# Editing a nanobody against yeast YDL144C

The target is the uncharacterized protein YDL144C from Saccharomyces cerevisiae.

Target sequence: MSRILVIGAGGVGVITALSLWLKKESDVSLVVRSDYDRVLKHGYTIESCDYGRLEGWRPHHIYSSVEDAASAADNQGYNYIVVTTKNIIDGPVNSRVSNIIRPVLEKNKELHGPQLTTHILLVQNGIDIEKEIWAEFPREQYRYTVLSGIQLIGSTKIGSGHISQVGQDHLSCGAFDPQDAAAIQAANDFVRMYSNEGQNFVEFDPRVRYSRWKKLLYNAAINTSTALVGLDVPRCLEFGVNKKSTEIEVFHPAMREIIAIAASEGIIIEEEFITMFTEITRKKVFKPSMCVDCEKGQLMELEVILGNPIRIAKRNGVATPTLSILYNLLVLVQAKLKERKGLLKFDEKTATLVDE

Starting nanobody, numbered sequentially along the chain: EVQLVESGGGLVKPGGSLRLSCAASGFTFSSYAAAWFRQAPGKEREFVSAISSGGRTVYADSVKGRFTISRDNAKNSLYLQMNSLRAEDTAVYYCAAKYPRTYNWGQYDYWGQGTLVTVSS

All structures, and every gain, loss or absence of change described here, are computed rather than measured.

1. Ser31→Asp + Tyr99→Thr + Arg101→Lys + Asn104→Lys is predicted to improve binding greatly, and replaces the starting design as the reference, the running best on which further edits are made. Binder positions 31 in CDR1 and 99 in CDR3 have no stable target contact before or after. Lys101 grazes target Pro178 and Gln179, as the arginine did, while Lys104 just reaches target Arg209. The clearer gains involve unedited binder residues: Tyr103 now hydrogen-bonds to target Glu130, and Tyr108 to the backbone of target Gly266. The benefit may come from a reseating of CDR3, but no single edit can be credited.

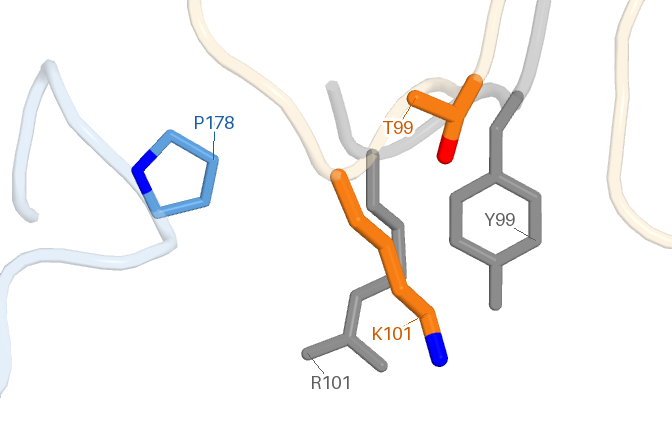
Arg101→Lys and Tyr99→Thr with target Pro178, showing old side chains in gray, new ones in orange and the target in blue. Dashes in these pictures mark polar contacts in a single prediction; the text goes by what most predictions agree on, which may be fewer bonds.

2. Lys104→Leu + Tyr108→Trp ranks far lower than the reference and is discarded. Leucine removes a positive charge but keeps the marginal contact with target Arg209. Binder Tyr108 lay along target Ser264, Glu265 and Gly266 and hydrogen-bonded to the backbone of Ala263 and Gly266. Tryptophan bonds to the Ser264 backbone instead and packs only against Gly266. Either edit could be responsible for the decline.

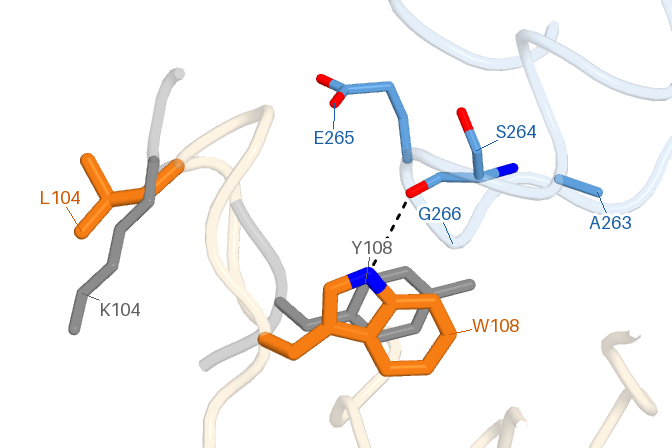
Tyr108→Trp and Lys104→Leu with target Ala263, Ser264, Glu265 and Gly266.

3. With Ile51→Leu + Thr102→Tyr + Tyr108→Phe, predicted affinity decreases sharply, so the reference stands. Leu51 in CDR2 remains at the fringe of target Ile268, and Tyr102 adds packing against target Pro178 and Arg209. Phe108, however, has no side-chain donor and loses both hydrogen bonds to the target backbone. Binder Tyr103 also loses its bond to target Glu130 and its packing there and on Arg209. These losses plausibly outweigh the added contacts, although the edits are not tested separately.

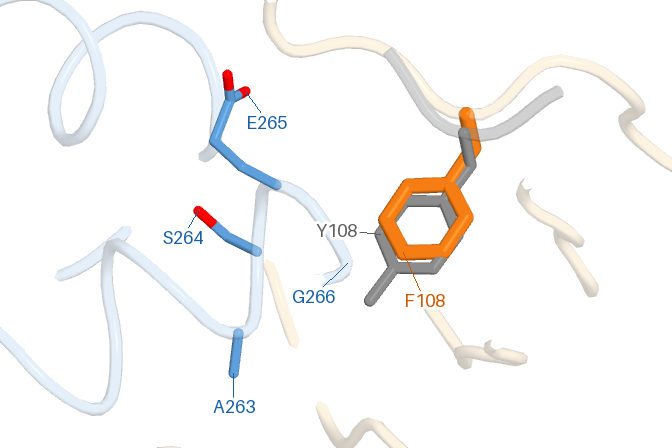
Tyr108→Phe beside the target segment from Ala263 to Gly266.

4. Gln107→Glu + Tyr108→Trp is predicted to be neutral and is not retained. Binder Gln107 only brushed target Glu265 and Arg315, and the glutamate makes no lasting contact. Trp108 again bonds to the backbone of target Ser264, this time preserving the packing from Ser264 to Gly266. Tryptophan thus appears acceptable here, which shifts suspicion in trial 2 toward Lys104→Leu.

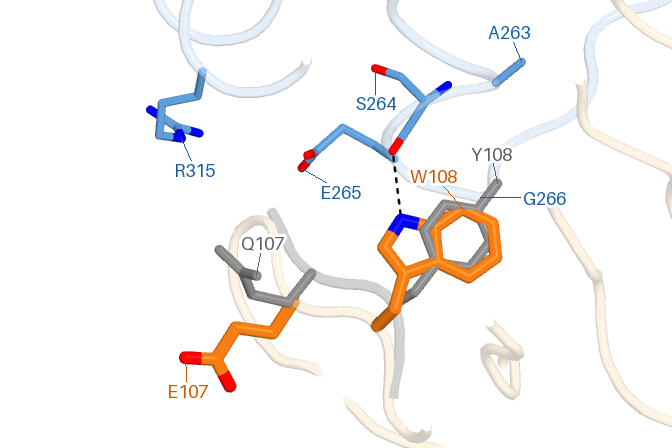
Tyr108→Trp and Gln107→Glu with target Ala263 to Gly266 and Arg315.

5. Ala50→Ile + Lys104→Tyr underperforms in silico by a wide margin, leaving the reference unchanged. Both new side chains touch more of the target: Ile50 rests against Ala263, Gly266 and Ile268, and Tyr104 hydrogen-bonds to Asp177 and Gln179. Elsewhere, binder Phe37 loses its packing on target Ser264, binder Ser52 its packing on target Ile268, and binder Phe47 its backbone bond to target Gly317. The added bulk may displace the framework and CDR2, so that local contacts are gained at the expense of overall fit.

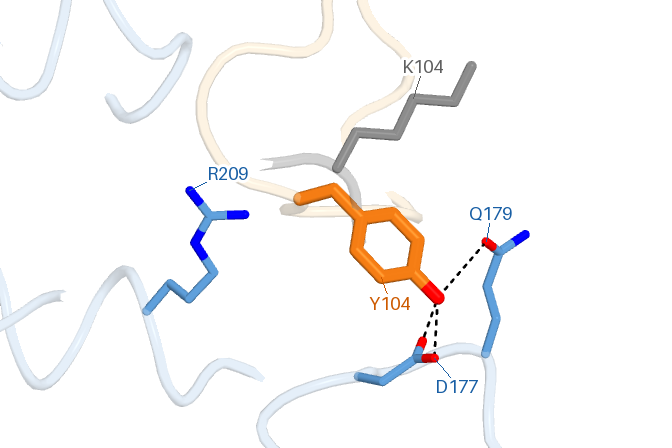
Lys104→Tyr with target Asp177, Gln179 and Arg209.

6. Asp61→Glu + Thr99→Asn + Tyr108→Trp ranks higher and becomes the reference. Neither binder position 61 nor 99 engages the target, before or after. Trp108 repeats its arrangement from trial 4, where the indole offers both a broad face and a hydrogen-bond donor. Binder Tyr103 gains a bond to target Trp134 and packing against Phe176. Because tryptophan brought no net gain in trial 4, the accompanying edits probably matter, perhaps through the shape of CDR3.

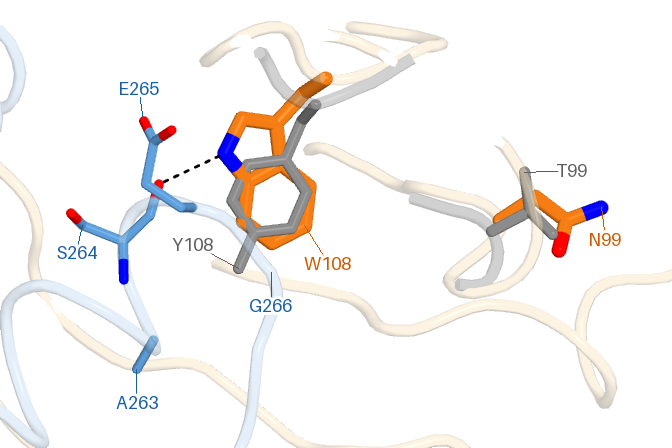
Tyr108→Trp and Thr99→Asn with target Ala263 to Gly266.

7. The single edit Lys104→Pro is predicted to be strongly deleterious and is dropped. Position 104 itself gives up only a glancing contact with target Arg209, but neighboring binder Tyr103 loses its bond to target Glu130 and its packing on Phe176 and Pro178. Proline restricts the backbone, yet the designs with leucine and tyrosine here also fare poorly. An inference that fits all three is that a flexible, polar side chain helps this loop sit properly.

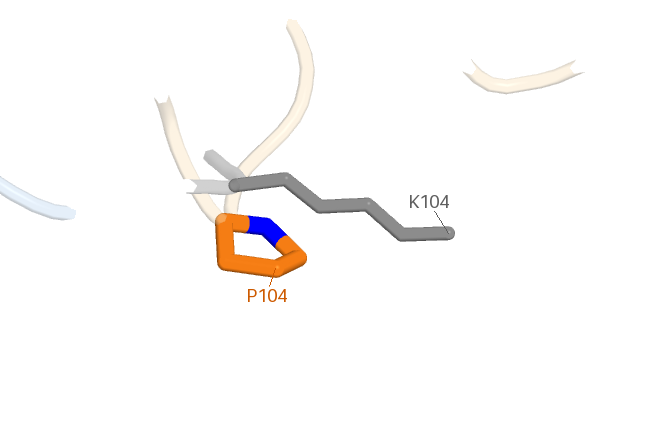
Lys104→Pro, with no target residue near enough to be drawn.

8. Predicted affinity increases with Ala33→Val + Ala34→Met + Glu61→Asp, and all three edits enter the reference. In CDR1, Ala33 scarcely reached target Gly266, whereas valine packs against both Gly266 and Ile268. Binder position 34 and the restored Asp61 make no persistent target contact. Better filling of a small nonpolar patch by Val33 is the simplest explanation, though that edit is not isolated.

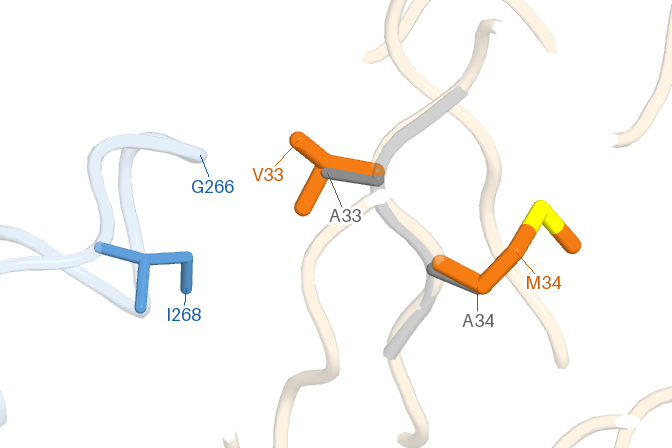
Ala33→Val and Ala34→Met with target Gly266 and Ile268.

9. Val33→Asn + Val58→Phe + Tyr103→Asn is predicted to impair binding severely and is rejected. The nanobody cannot be placed reliably on the target, so only the old contacts can be interpreted. Binder Val33 and Val58 shared target Ile268, with Val58 also against Ile259 and Ala263. Binder Tyr103 lay among target Glu130, Trp134, Phe176, Asp177, Pro178 and Arg209. Asparagine supplies little nonpolar surface at either site, and phenylalanine may be too large at position 58.

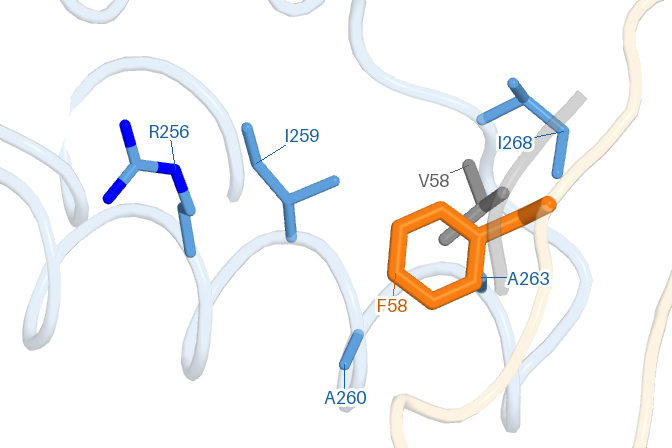
Val58→Phe with target Arg256, Ile259, Ala260, Ala263 and Ile268.

10. Val33→His + Val58→Arg + Tyr103→Arg ranks far lower, and the reference is kept. Again the modelled placement is too uncertain to assign new contacts. Larger polar or charged groups replace the two valines beside target Ile268, and the ring and hydroxyl of binder Tyr103 are removed. Together with trial 9, this suggests that at least one of the three positions is central to the interface, without showing which.

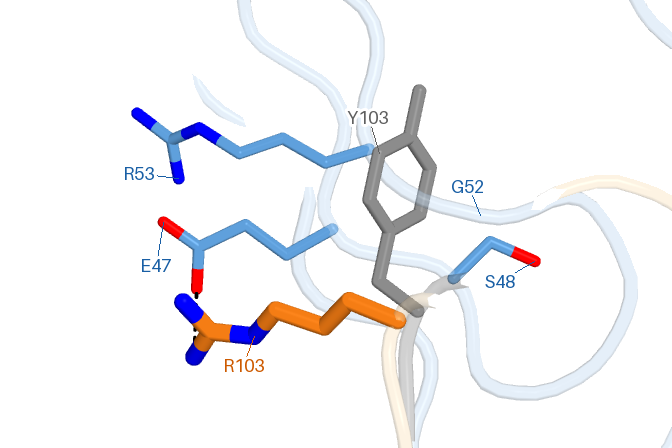
Tyr103→Arg with target Glu47, Ser48, Gly52 and Arg53, the old binder being superimposed on the new pose.

11. Met34→Ala + Ala60→Val + Trp105→Phe + Gly106→His slightly outperforms the reference in silico and takes its place. Binder Gly106 only skimmed target Glu265, whereas histidine hydrogen-bonds to target Asp128, Glu265 and Arg315 and also packs against Ile312. Its ability to donate and accept hydrogen bonds suits this patch of mixed charge. Phe105 keeps the tryptophan's packing on target Lys131 and Trp134 and adds Glu130, while binder positions 34 and 60 stay out of contact. Binder Phe37 loses its packing on target Ser264, which may partly offset the gains.

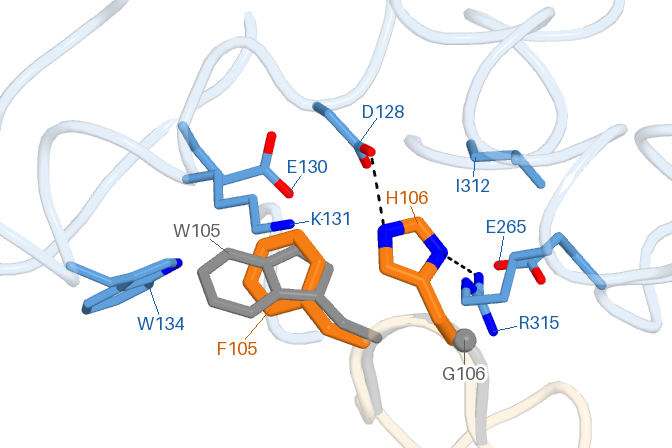
Gly106→His and Trp105→Phe with target Asp128, Glu130, Lys131, Trp134, Glu265, Ile312 and Arg315.

12. Val33→Leu + Tyr103→Asn is predicted to be deleterious and is not carried forward. Leu33 preserves the packing on target Gly266 and Ile268. Asn103 still touches target Asp177 and Pro178 and bonds to Arg209, but loses the tyrosine's bonds to Glu130 and Trp134 and its packing on Trp134 and Phe176. The likelier cause is therefore the shorter side chain at 103, which no longer spans this site.

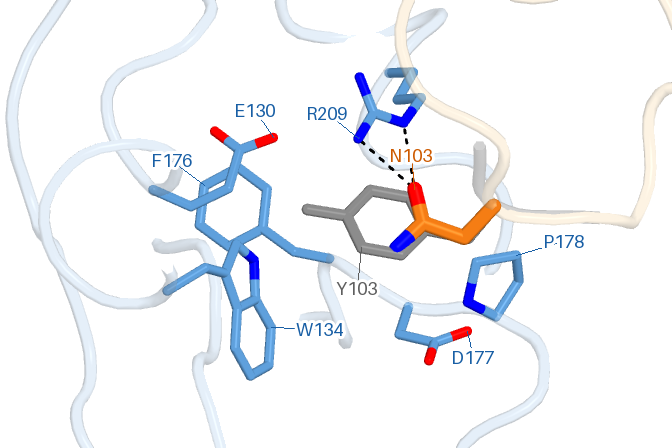
Tyr103→Asn with target Glu130, Trp134, Phe176, Asp177, Pro178 and Arg209.

13. Phe105→Tyr leaves predicted affinity essentially unchanged, and the reference keeps phenylalanine. Tyrosine still rests on target Lys131 and Trp134 and adds a hydrogen bond to Asp128. Meanwhile, binder Tyr103 exchanges its bonds to target Glu130 and Trp134 for one to Arg209. The gains and losses appear to cancel.

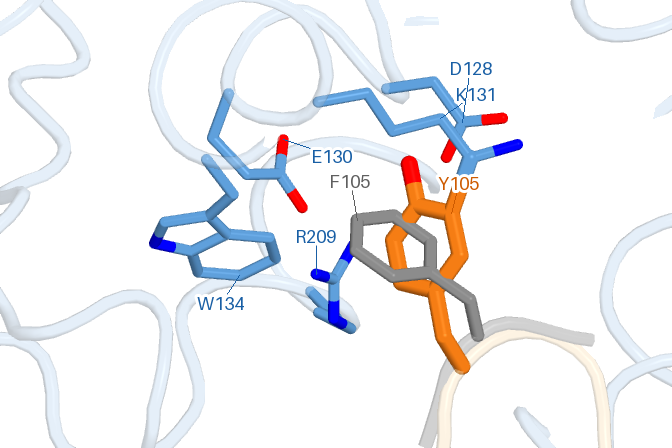
Phe105→Tyr with target Asp128, Glu130, Lys131, Trp134 and Arg209.

14. Lys98→Arg + Phe105→Trp ranks about level with the reference and is not adopted. Arg98 leaves a positive charge near target Arg209 and loses the lysine's bond to the backbone of target Glu265. Trp105 maintains the packing on target Glu130, Lys131 and Trp134 and bonds to Asp128. With trial 13, this suggests that any of the three aromatic residues serves at position 105.

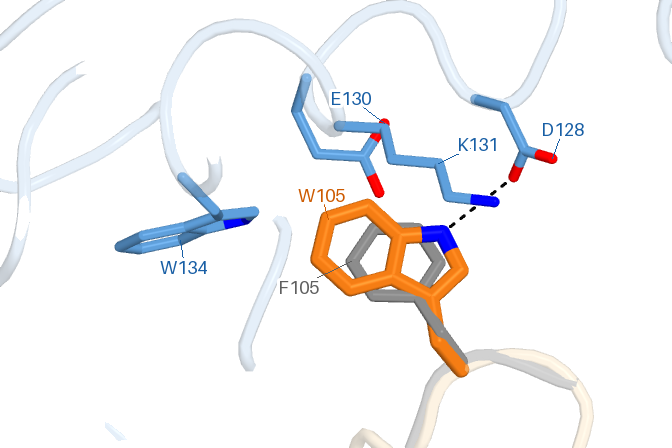
Phe105→Trp with target Asp128, Glu130, Lys131 and Trp134.

The best design overall is that of trial 11, which ranks far higher than the starting nanobody and has a confidently predicted interface. Its net edits are Ser31→Asp + Ala33→Val + Ala60→Val + Tyr99→Asn + Arg101→Lys + Asn104→Lys + Trp105→Phe + Gly106→His + Tyr108→Trp.

Final sequence: EVQLVESGGGLVKPGGSLRLSCAASGFTFSDYVAAWFRQAPGKEREFVSAISSGGRTVYVDSVKGRFTISRDNAKNSLYLQMNSLRAEDTAVYYCAAKNPKTYKFHQWDYWGQGTLVTVSS

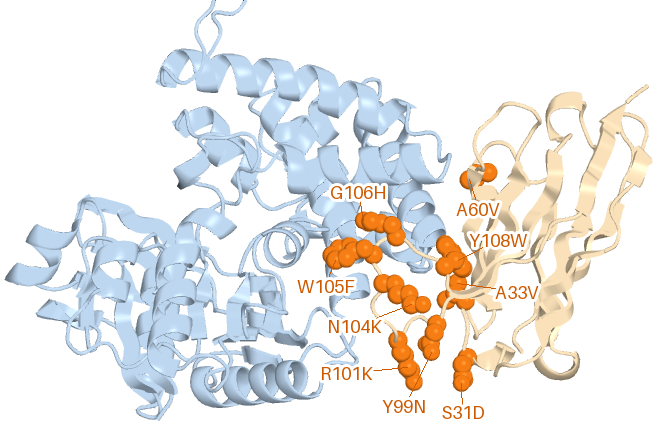
The whole final complex, with the target in pale blue, the binder in pale orange and side chains that differ from the start as orange spheres.

The predictions favor a binder that covers two areas of this target. The first is the helix and loop from target Ile259 to Ile268, which suit compact nonpolar side chains at binder positions 33 and 58, and an aromatic with a hydrogen-bond donor, tryptophan or tyrosine, at 108. Unedited binder residues support this area: Phe47 packs against target Ala263, Ser264 and Val318, while binder Arg56 and Lys64 form salt bridges with target Glu270 and Glu271, respectively.

At the second area, around target Trp134, Pro178 and Arg209, the predictions favor tyrosine at binder position 103, lysine at 104 and an aromatic ring at 105. Binder His106 links the two areas through target Asp128 and Glu265, although the predicted gain is slight and shared with other edits.

Proline at 104 is the clearest thing to avoid. Combined edits also argue against leucine or tyrosine there, shortening Tyr103, removing the donor at 108, and placing polar groups at 33 or bulky ones at 58. Extra contacts do not reliably raise predicted affinity when they disturb Tyr103 or the seating of the framework.